Q: The target is Endonuclease III from Methanomicrobia.

Target sequence: MDFSEKNRYLEKSVYSEKNNYSKNNDYSKNNDYSEKDLFSGKGVYCLIFENSACKLEIGKKGEFSFSPGFHIYVGSALGSGGLKRVQRHINLSRKRDRNPKWHVDYLHLSPAFRLVSAVYAFTSERFECALASRIGGDSVYGFGCTDCTCSSHLFYRIKNPLSEVTEAFEALGLSALVLEL

Starting minibinder: MSDEEDREIRAQLPALRFVLSMRPAAQDDEDERLEKELESVLAAASSASSSEERRRRLREAHRIYREIFRRRR

Backbone model:
């Protein structure tokens, strides 16, 4: 499968095909159905990467070794911009057009990593550590944990964890929305 | 309910419509029925005259979406 085509298709299908799929005189379609409105709010999210075995230098944290399989990153969208942070992640993974700002950006920029899903939920409450704790298991110690007590926000799985991640959202009372990329 | 809270509820409607549109094609009659039900609930949420009704409809929509997602293969 051509990842460039899939990523470009996602961008275009958001604007062109899906705005018209109902074929109704629906006032919400006329008012709020735009790319920027898909992420209008605060929340919590997971990014699911598929990766080959590799070693990466992650900023000043040094070198990390990654087993092949999948990685789950848990992030918060409670700051300015809110869930538009998910859109930023998707755009960076597709375009690879900017220097890394966050540690997770090194994954987006690595050819060994492909962002395959984003799972997010709207909430004004802090669920980042609760979600990370519910996911648990094999983790990359210390990754992404600057402002919380949990030991990691990046977790490893041998198999695609999409169903597991959505179940973790549901167990916390979060209404998960899934983007397969 | 405040205008800001209601705006946050309304912001979820286009997100839910989008993720619904990205789902795999319906695989059986039950998937098709669930999709029609969800579309109906989303339309009701969009036309709701009160924030309380809109929130109720949105919770219902999320419940149906979750079932659709669980059934996919």
């Amino acid at each position: 499968m051509d990842f460039s085509e899939k990523n470009r298709y996602l961008e275009k299908s958001v604007y062109s095909e899906k705005n018209n799929y109902s074929k109704n005189n629906d006032y919400s379609k006329n008012n709020d159905y735009s790319e920027k409105d898909l992420f209008s709010g605060k929340g919590v999210y997971c990014l699911i990467f598929e990766n080959s075995a590799c070693k990466l230098e992650i900023g000043k944290k040094g070198e990390f070794s990654f087993s092949p399989g999948f990685h789950i990153y848990v992030g918060s969208a409670l700051g300015s911009g809110g869930l538009k942070r998910v859109q930023r992640h998707i755009n960076l993974s597709r375009k690879r057009d900017r220097n890394p700002k966050w540690h997770v950006d090194y994954l987006h920029l690595s050819p060994a990593f492909r962002l395959v899903s984003a799972v997010y939920a709207f909430t004004s409450e802090r669920f980042e550590c609760a979600l990370a704790s519910r996911i648990g298991g094999d983790s990359v110690y210390g990754f992404g944990c600057t402002d919380c007590t949990c030991s990691s926000h990046l977790f490893y799985r041998i198999k695609n964890p999409l169903s597991e991640v959505t179940e973790a959202f549901e167990a916390l009372g979060l209404s998960a929305l899934v983007l397969e990329l | 309910m405040s205008d800001e809270e209601d705006r946050e509820i309304r912001a979820q409607l286009p997100a839910l419509r989008f993720v619904l549109s990205m789902r795999p094609a319906a695989q059986d009659d039950e998937d098709e029925r669930l999709e029609k039900e969800l579309e109906s609930v989303l339309a009701a949420a969009s036309s709701a005259s009160s924030s309380e009704e809109r929130r109720r409809r949105l919770r219902e929509a999320h419940r149906i979406y979750r079932e659709i997602f669980r059934r996919r293969r």

All structures and binding effects discussed here are computed, not measured.

What does S to P at binder position 46 do?

A: Computed binding goes down sharply. Neither residue steadily contacts the target, but proline may distort helix 2. The binder shifts: its M22 gains target L179, while its F18 and Y65 lose packing against target Y33 and L177, respectively.

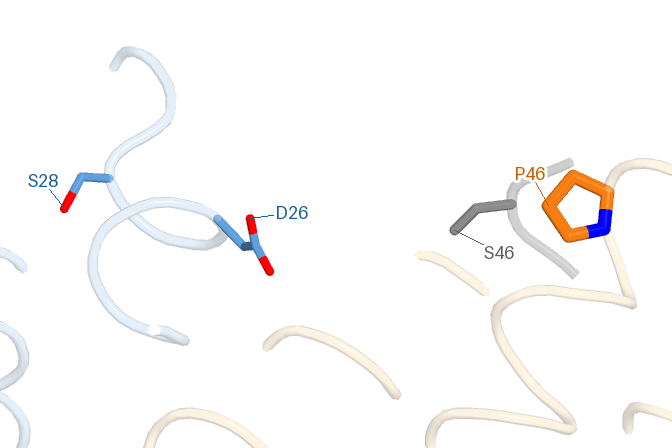
S to P at position 46 near target D26 and S28, with the old side chain gray, the new one orange and target residues blue. These views use one predicted model apiece and draw its polar contacts as dashes; the discussion ignores those that don't recur across predictions.

Q: What about I to L at position 64?

A: The predicted effect is positive, and this variant becomes the incumbent. The pose shifts, but neither side chain has a lasting target contact to explain the gain. Leucine generally suits helices better, which might help helix 3.

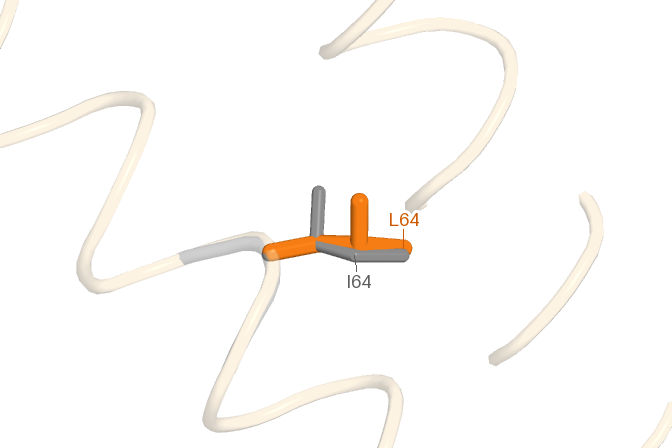
I to L at position 64, with no target residue close enough to draw.

Q: Suppose P to A at position 14 comes with H to F at position 62?

A: The variant is less likely to bind, by the model. In helix 1, alanine keeps proline's contact with target Y33 but loses D37. In helix 3, phenylalanine lies against target S175 and L177, as histidine does. Helix 1 gains packing elsewhere, while binder Y65 loses target L177. Neither replacement can be blamed separately.

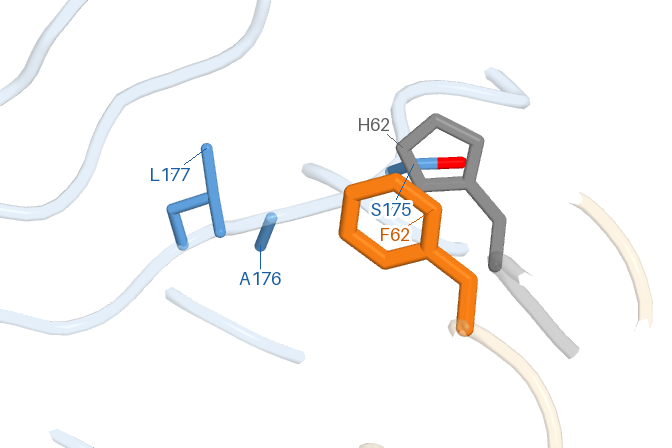
H to F at position 62, with target S175, A176 and L177.

Q: How does M to L at position 22 fare?

A: Computed binding goes far down. Binder M22, in helix 1, rests on target L10, and with leucine no reliable placement emerges. The shorter, branched side chain may fit poorly in this particular setting.

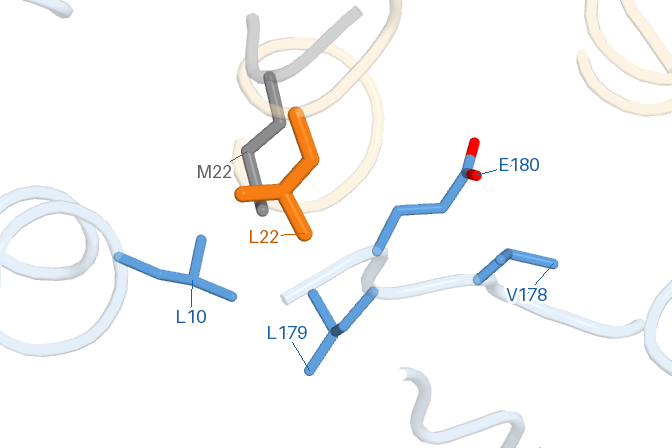
M to L at position 22, laid onto the earlier pose, with target L10 and L179.

Q: And S to P at position 21, with F to H at position 69?

A: The predicted effect is strongly negative, leaving the pose uncertain. Binder S21 has no regular target partner, but proline could kink helix 1. Binder F69, in helix 3, covers target L162, T166 and V178, a largely nonpolar patch that may suit polar histidine poorly.

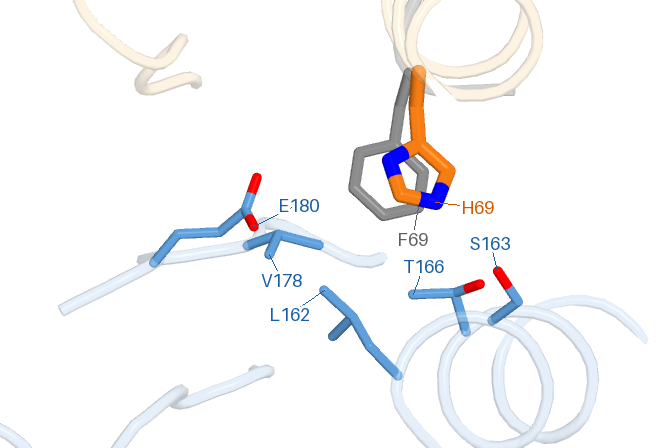
F to H at position 69, laid onto the earlier pose, with target L162, T166 and V178.

Q: What follows from R to M at position 17 and R to H at position 66?

A: By the model, this variant is much less likely to bind, and it has no dependable pose. Binder R17 only grazes target Y33, whereas binder R66 lies against target E170. Losing a long, positive side chain beside that acid could matter, though the replacements are not separated.

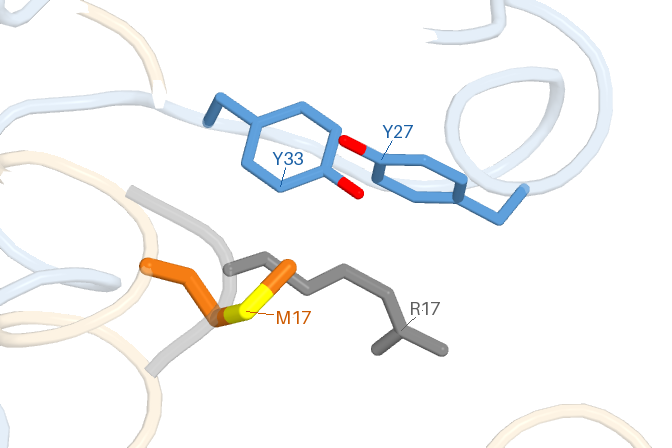
R to M at position 17, laid onto the earlier pose, with target Y27 and Y33.

Q: Take A to F at position 15, with F to L at position 18.

A: Computed binding goes down steeply, and the placement becomes unclear. In the incumbent's helix 1, A15 sits against target F122, and F18 reaches target S13, V14, L38 and L179. A ring may be too large for alanine's space, although the replacement at 18 could also contribute.

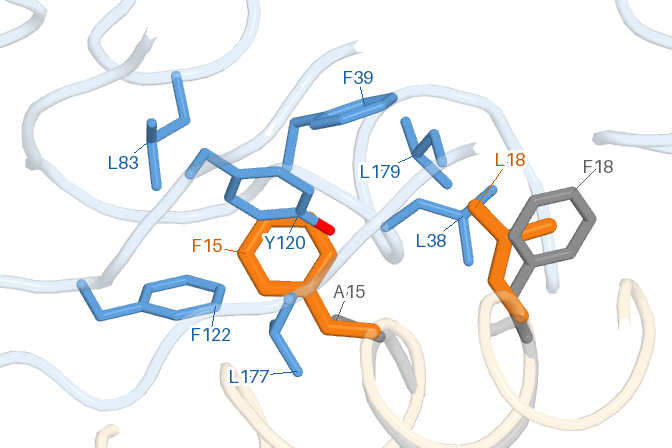
A to F at position 15 and F to L at position 18, laid onto the earlier pose, with target L38, F122 and L179.

Q: How about L to I at position 16 and M to F at position 22?

A: The pair has a large negative predicted effect, with no convincing pose. Binder L16 meets target L177, and binder M22 meets target L10. Both replacements remain hydrophobic, so shape may be the difficulty at either site.

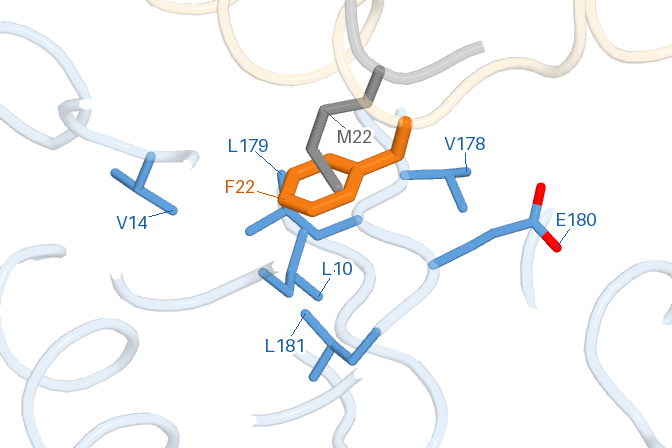
M to F at position 22, laid onto the earlier pose, with target L10, V14 and L179.

Q: What if P to A at position 14 accompanies F to V at position 18?

A: Computed binding goes up, and both replacements enter the incumbent. Binder A14 keeps target D37 but leaves Y33. Binder V18 retains target L38 and picks up Y33, giving up S13, V14 and L179. The pose shifts, and binder H62 loses target L177. Smaller side chains may let helix 1 settle better, but this pair cannot apportion the credit.

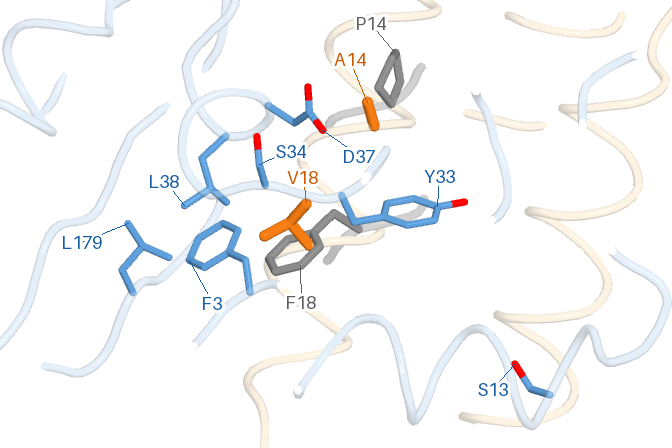
F to V at position 18 and P to A at position 14, with target Y33, D37 and L38.

Q: What do A to I at position 15 and R to H at position 70 do?

A: They make the variant far less likely to bind, by the model, and its position is unresolved. Binder A15 nestles against target L38 and F122, where isoleucine may be too bulky. Binder R70, in helix 3, has no persistent target contact in the incumbent.

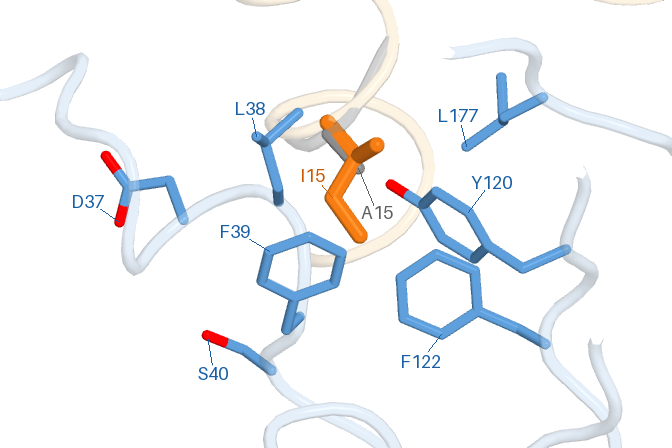
A to I at position 15, laid onto the earlier pose, with target L38, Y120 and F122.

Q: And A to T at position 15, with R to A at position 70?

A: The predicted effect is again strongly negative, without a trustworthy pose. Threonine brings a branch and a hydroxyl to alanine's spot beside target L38 and F122. Crowding would fit all three replacements at 15, but each has a partner, and here the loss of binder R70 could matter indirectly.

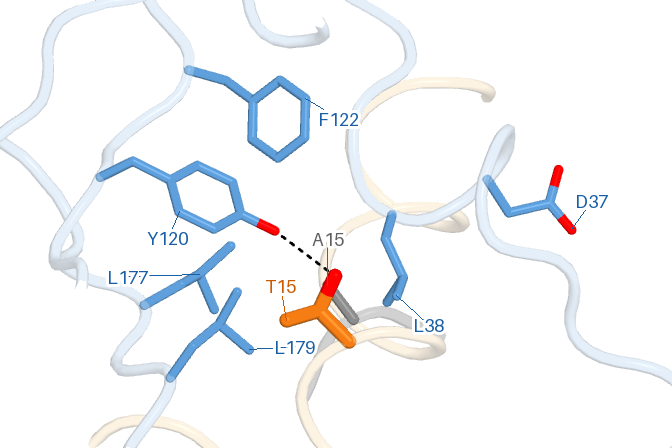
A to T at position 15, with target L38, Y120 and F122.

Q: What happens with E to M at position 8 and M to L at position 22?

A: This variant is more likely to bind, by the model, and becomes the incumbent. Binder E8, in helix 1, has no stable target contact, whereas methionine reaches target F122 and T123. Binder M22 lies against target K6 and L179, while leucine just brushes L179. As the pose shifts, binder A11 gains target F122, and binder R17 loses its hydrogen bond to target Y33.

Extra nonpolar cover on target F122 is a plausible, unproven source of the gain. Leucine at 22 lowers computed binding in the earlier design, so its effect may depend on its surroundings.

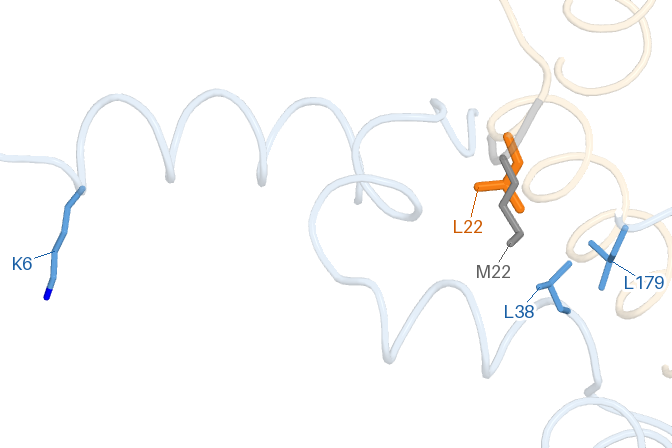
M to L at position 22, with target K6, L38 and L179.

Q: Consider H to F at position 62, with F to L at position 69.

A: Computed binding goes down a long way. The incumbent's H62 hydrogen-bonds to target E170 and touches S175 and A176, while its F69 covers target L162, T166 and V178. The variant docks differently, with its F62 on target L10 and its L69 on target E180. Phenylalanine cannot supply histidine's hydrogen bond, which may contribute.

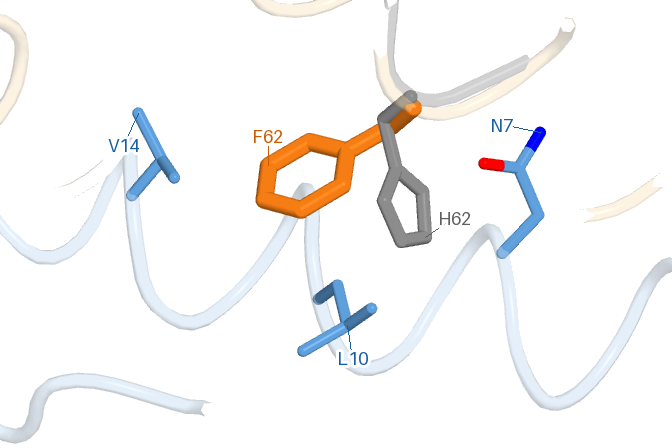
H to F at position 62, with the old binder laid onto the new pose, near target N7, L10 and V14.

Q: What about R to E at position 7, with F to L at position 69?

A: The predicted effect is about neutral, so the incumbent stays. Neither residue at 7, in helix 1, engages the target consistently. Binder L69 keeps only target V178, and in the shifted pose binder H62 loses target A176. Leucine seems tolerable here, which points toward position 62, or the combination, as the previous variant's problem.

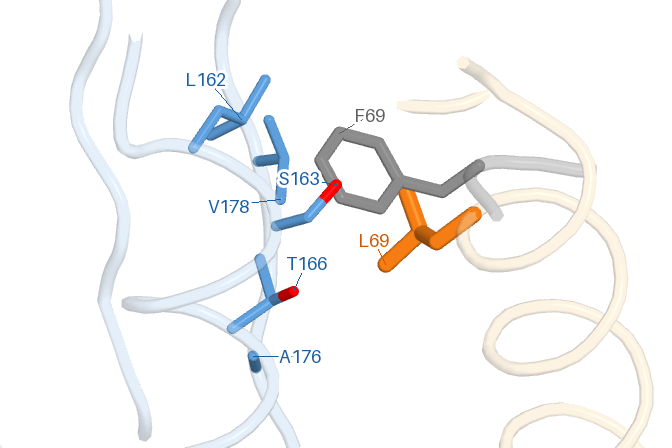
F to L at position 69, with target L162, T166 and V178.

Q: How do R to M at position 17 and Y to L at position 65 fare?

A: By the model, the variant is much less likely to bind, with no settled pose. Binder Y65, in helix 3, leans on target L177 and hydrogen-bonds to the backbone of target V178, a bond leucine's side chain cannot make. Binder R17 has no steady target contact here, yet both variants with methionine there fare badly, so either replacement could be responsible.

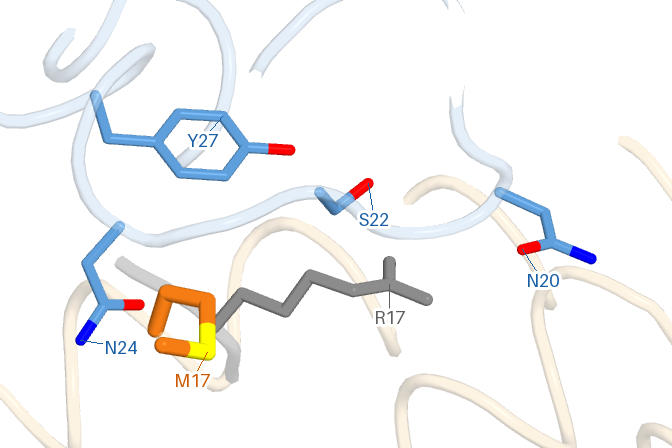
R to M at position 17, laid onto the earlier pose, with target N20, S22, N24 and Y27.

Q: And E to Q at position 39?

A: Computed binding is essentially unchanged, and the replacement is not kept. This helix 2 site makes no sustained target contact, charged or neutral. A backbone hydrogen bond appears between binder A15 and target D37, without evident benefit.

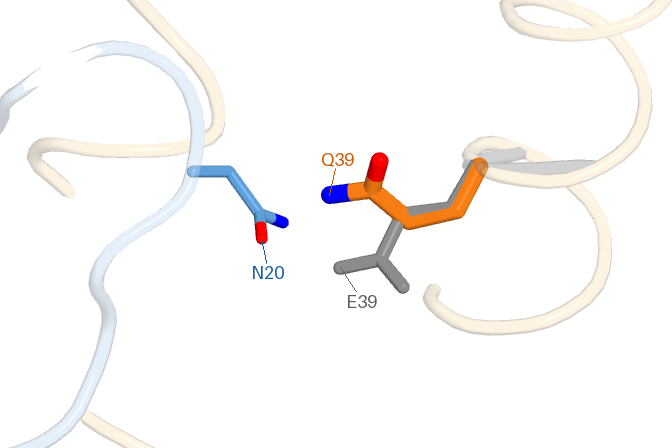
E to Q at position 39, with the old binder laid onto the new pose, near target N20.

Q: What does A to P at position 14 do?

A: Its predicted effect is negative. Proline presses on target D37, which alanine only skims, but the pose shifts and binder H62 loses target A176. This isolated reversal supports alanine in the incumbent, perhaps because proline strains helix 1.

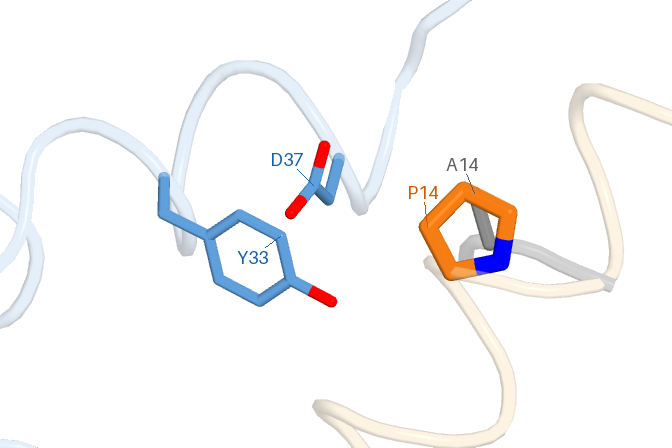
A to P at position 14, with the old binder laid onto the new pose, near target Y33 and D37.

Q: What about S to P at position 51?

A: The variant is about as likely to bind, by the model, and the incumbent stands. The pose shifts, but neither residue holds a target contact. The site lies near the start of helix 3, where proline is often tolerated.

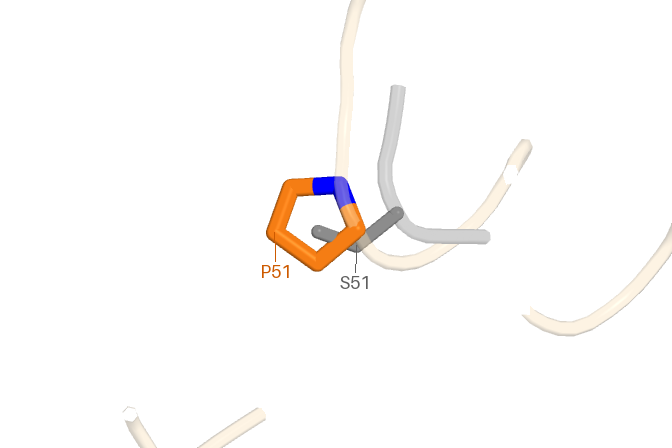
S to P at position 51, with no target residue close enough to draw.

Q: Which design is best overall?

A: The one combining E to M at position 8, P to A at 14, F to V at 18, M to L at 22 and I to L at 64. Its computed binding is far above the start's, and its interface is predicted with confidence.

Final sequence: MSDEEDRMIRAQLAALRVVLSLRPAAQDDEDERLEKELESVLAAASSASSSEERRRRLREAHRLYREIFRRRR

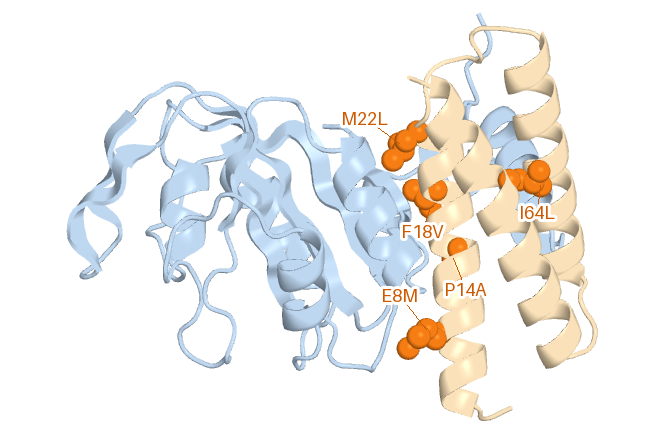
The final complex, with the target pale blue, the binder pale orange and side chains that differ from the start as orange spheres.

Q: What does this target want from a binder?

A: The predictions favor two helices covering a largely nonpolar surface. On binder helix 1, M8, A11, Q12 and A15 surround target F122, L16 meets target L177, and V18 meets target S34 and L38. The preferred pattern is a long nonpolar side chain at 8, alanine at 14 and 15, and modest hydrophobic residues at 16 and 18.

On helix 3, they favor hydrogen-bonding rings: binder H62 for target E170, and binder Y65 for the backbone of target V178. Binder R66 lies against target E170, and binder R72 forms a salt bridge with target E180. Position 69 suits a hydrophobic residue over target V178, and phenylalanine also reaches target L162 and T166.

They disfavor proline at binder positions 14 and 46. Less certainly, because the evidence comes from paired replacements, they argue against extra bulk at 15, polarity at 69, and giving up the hydrogen-bonding side chains at 62 and 65.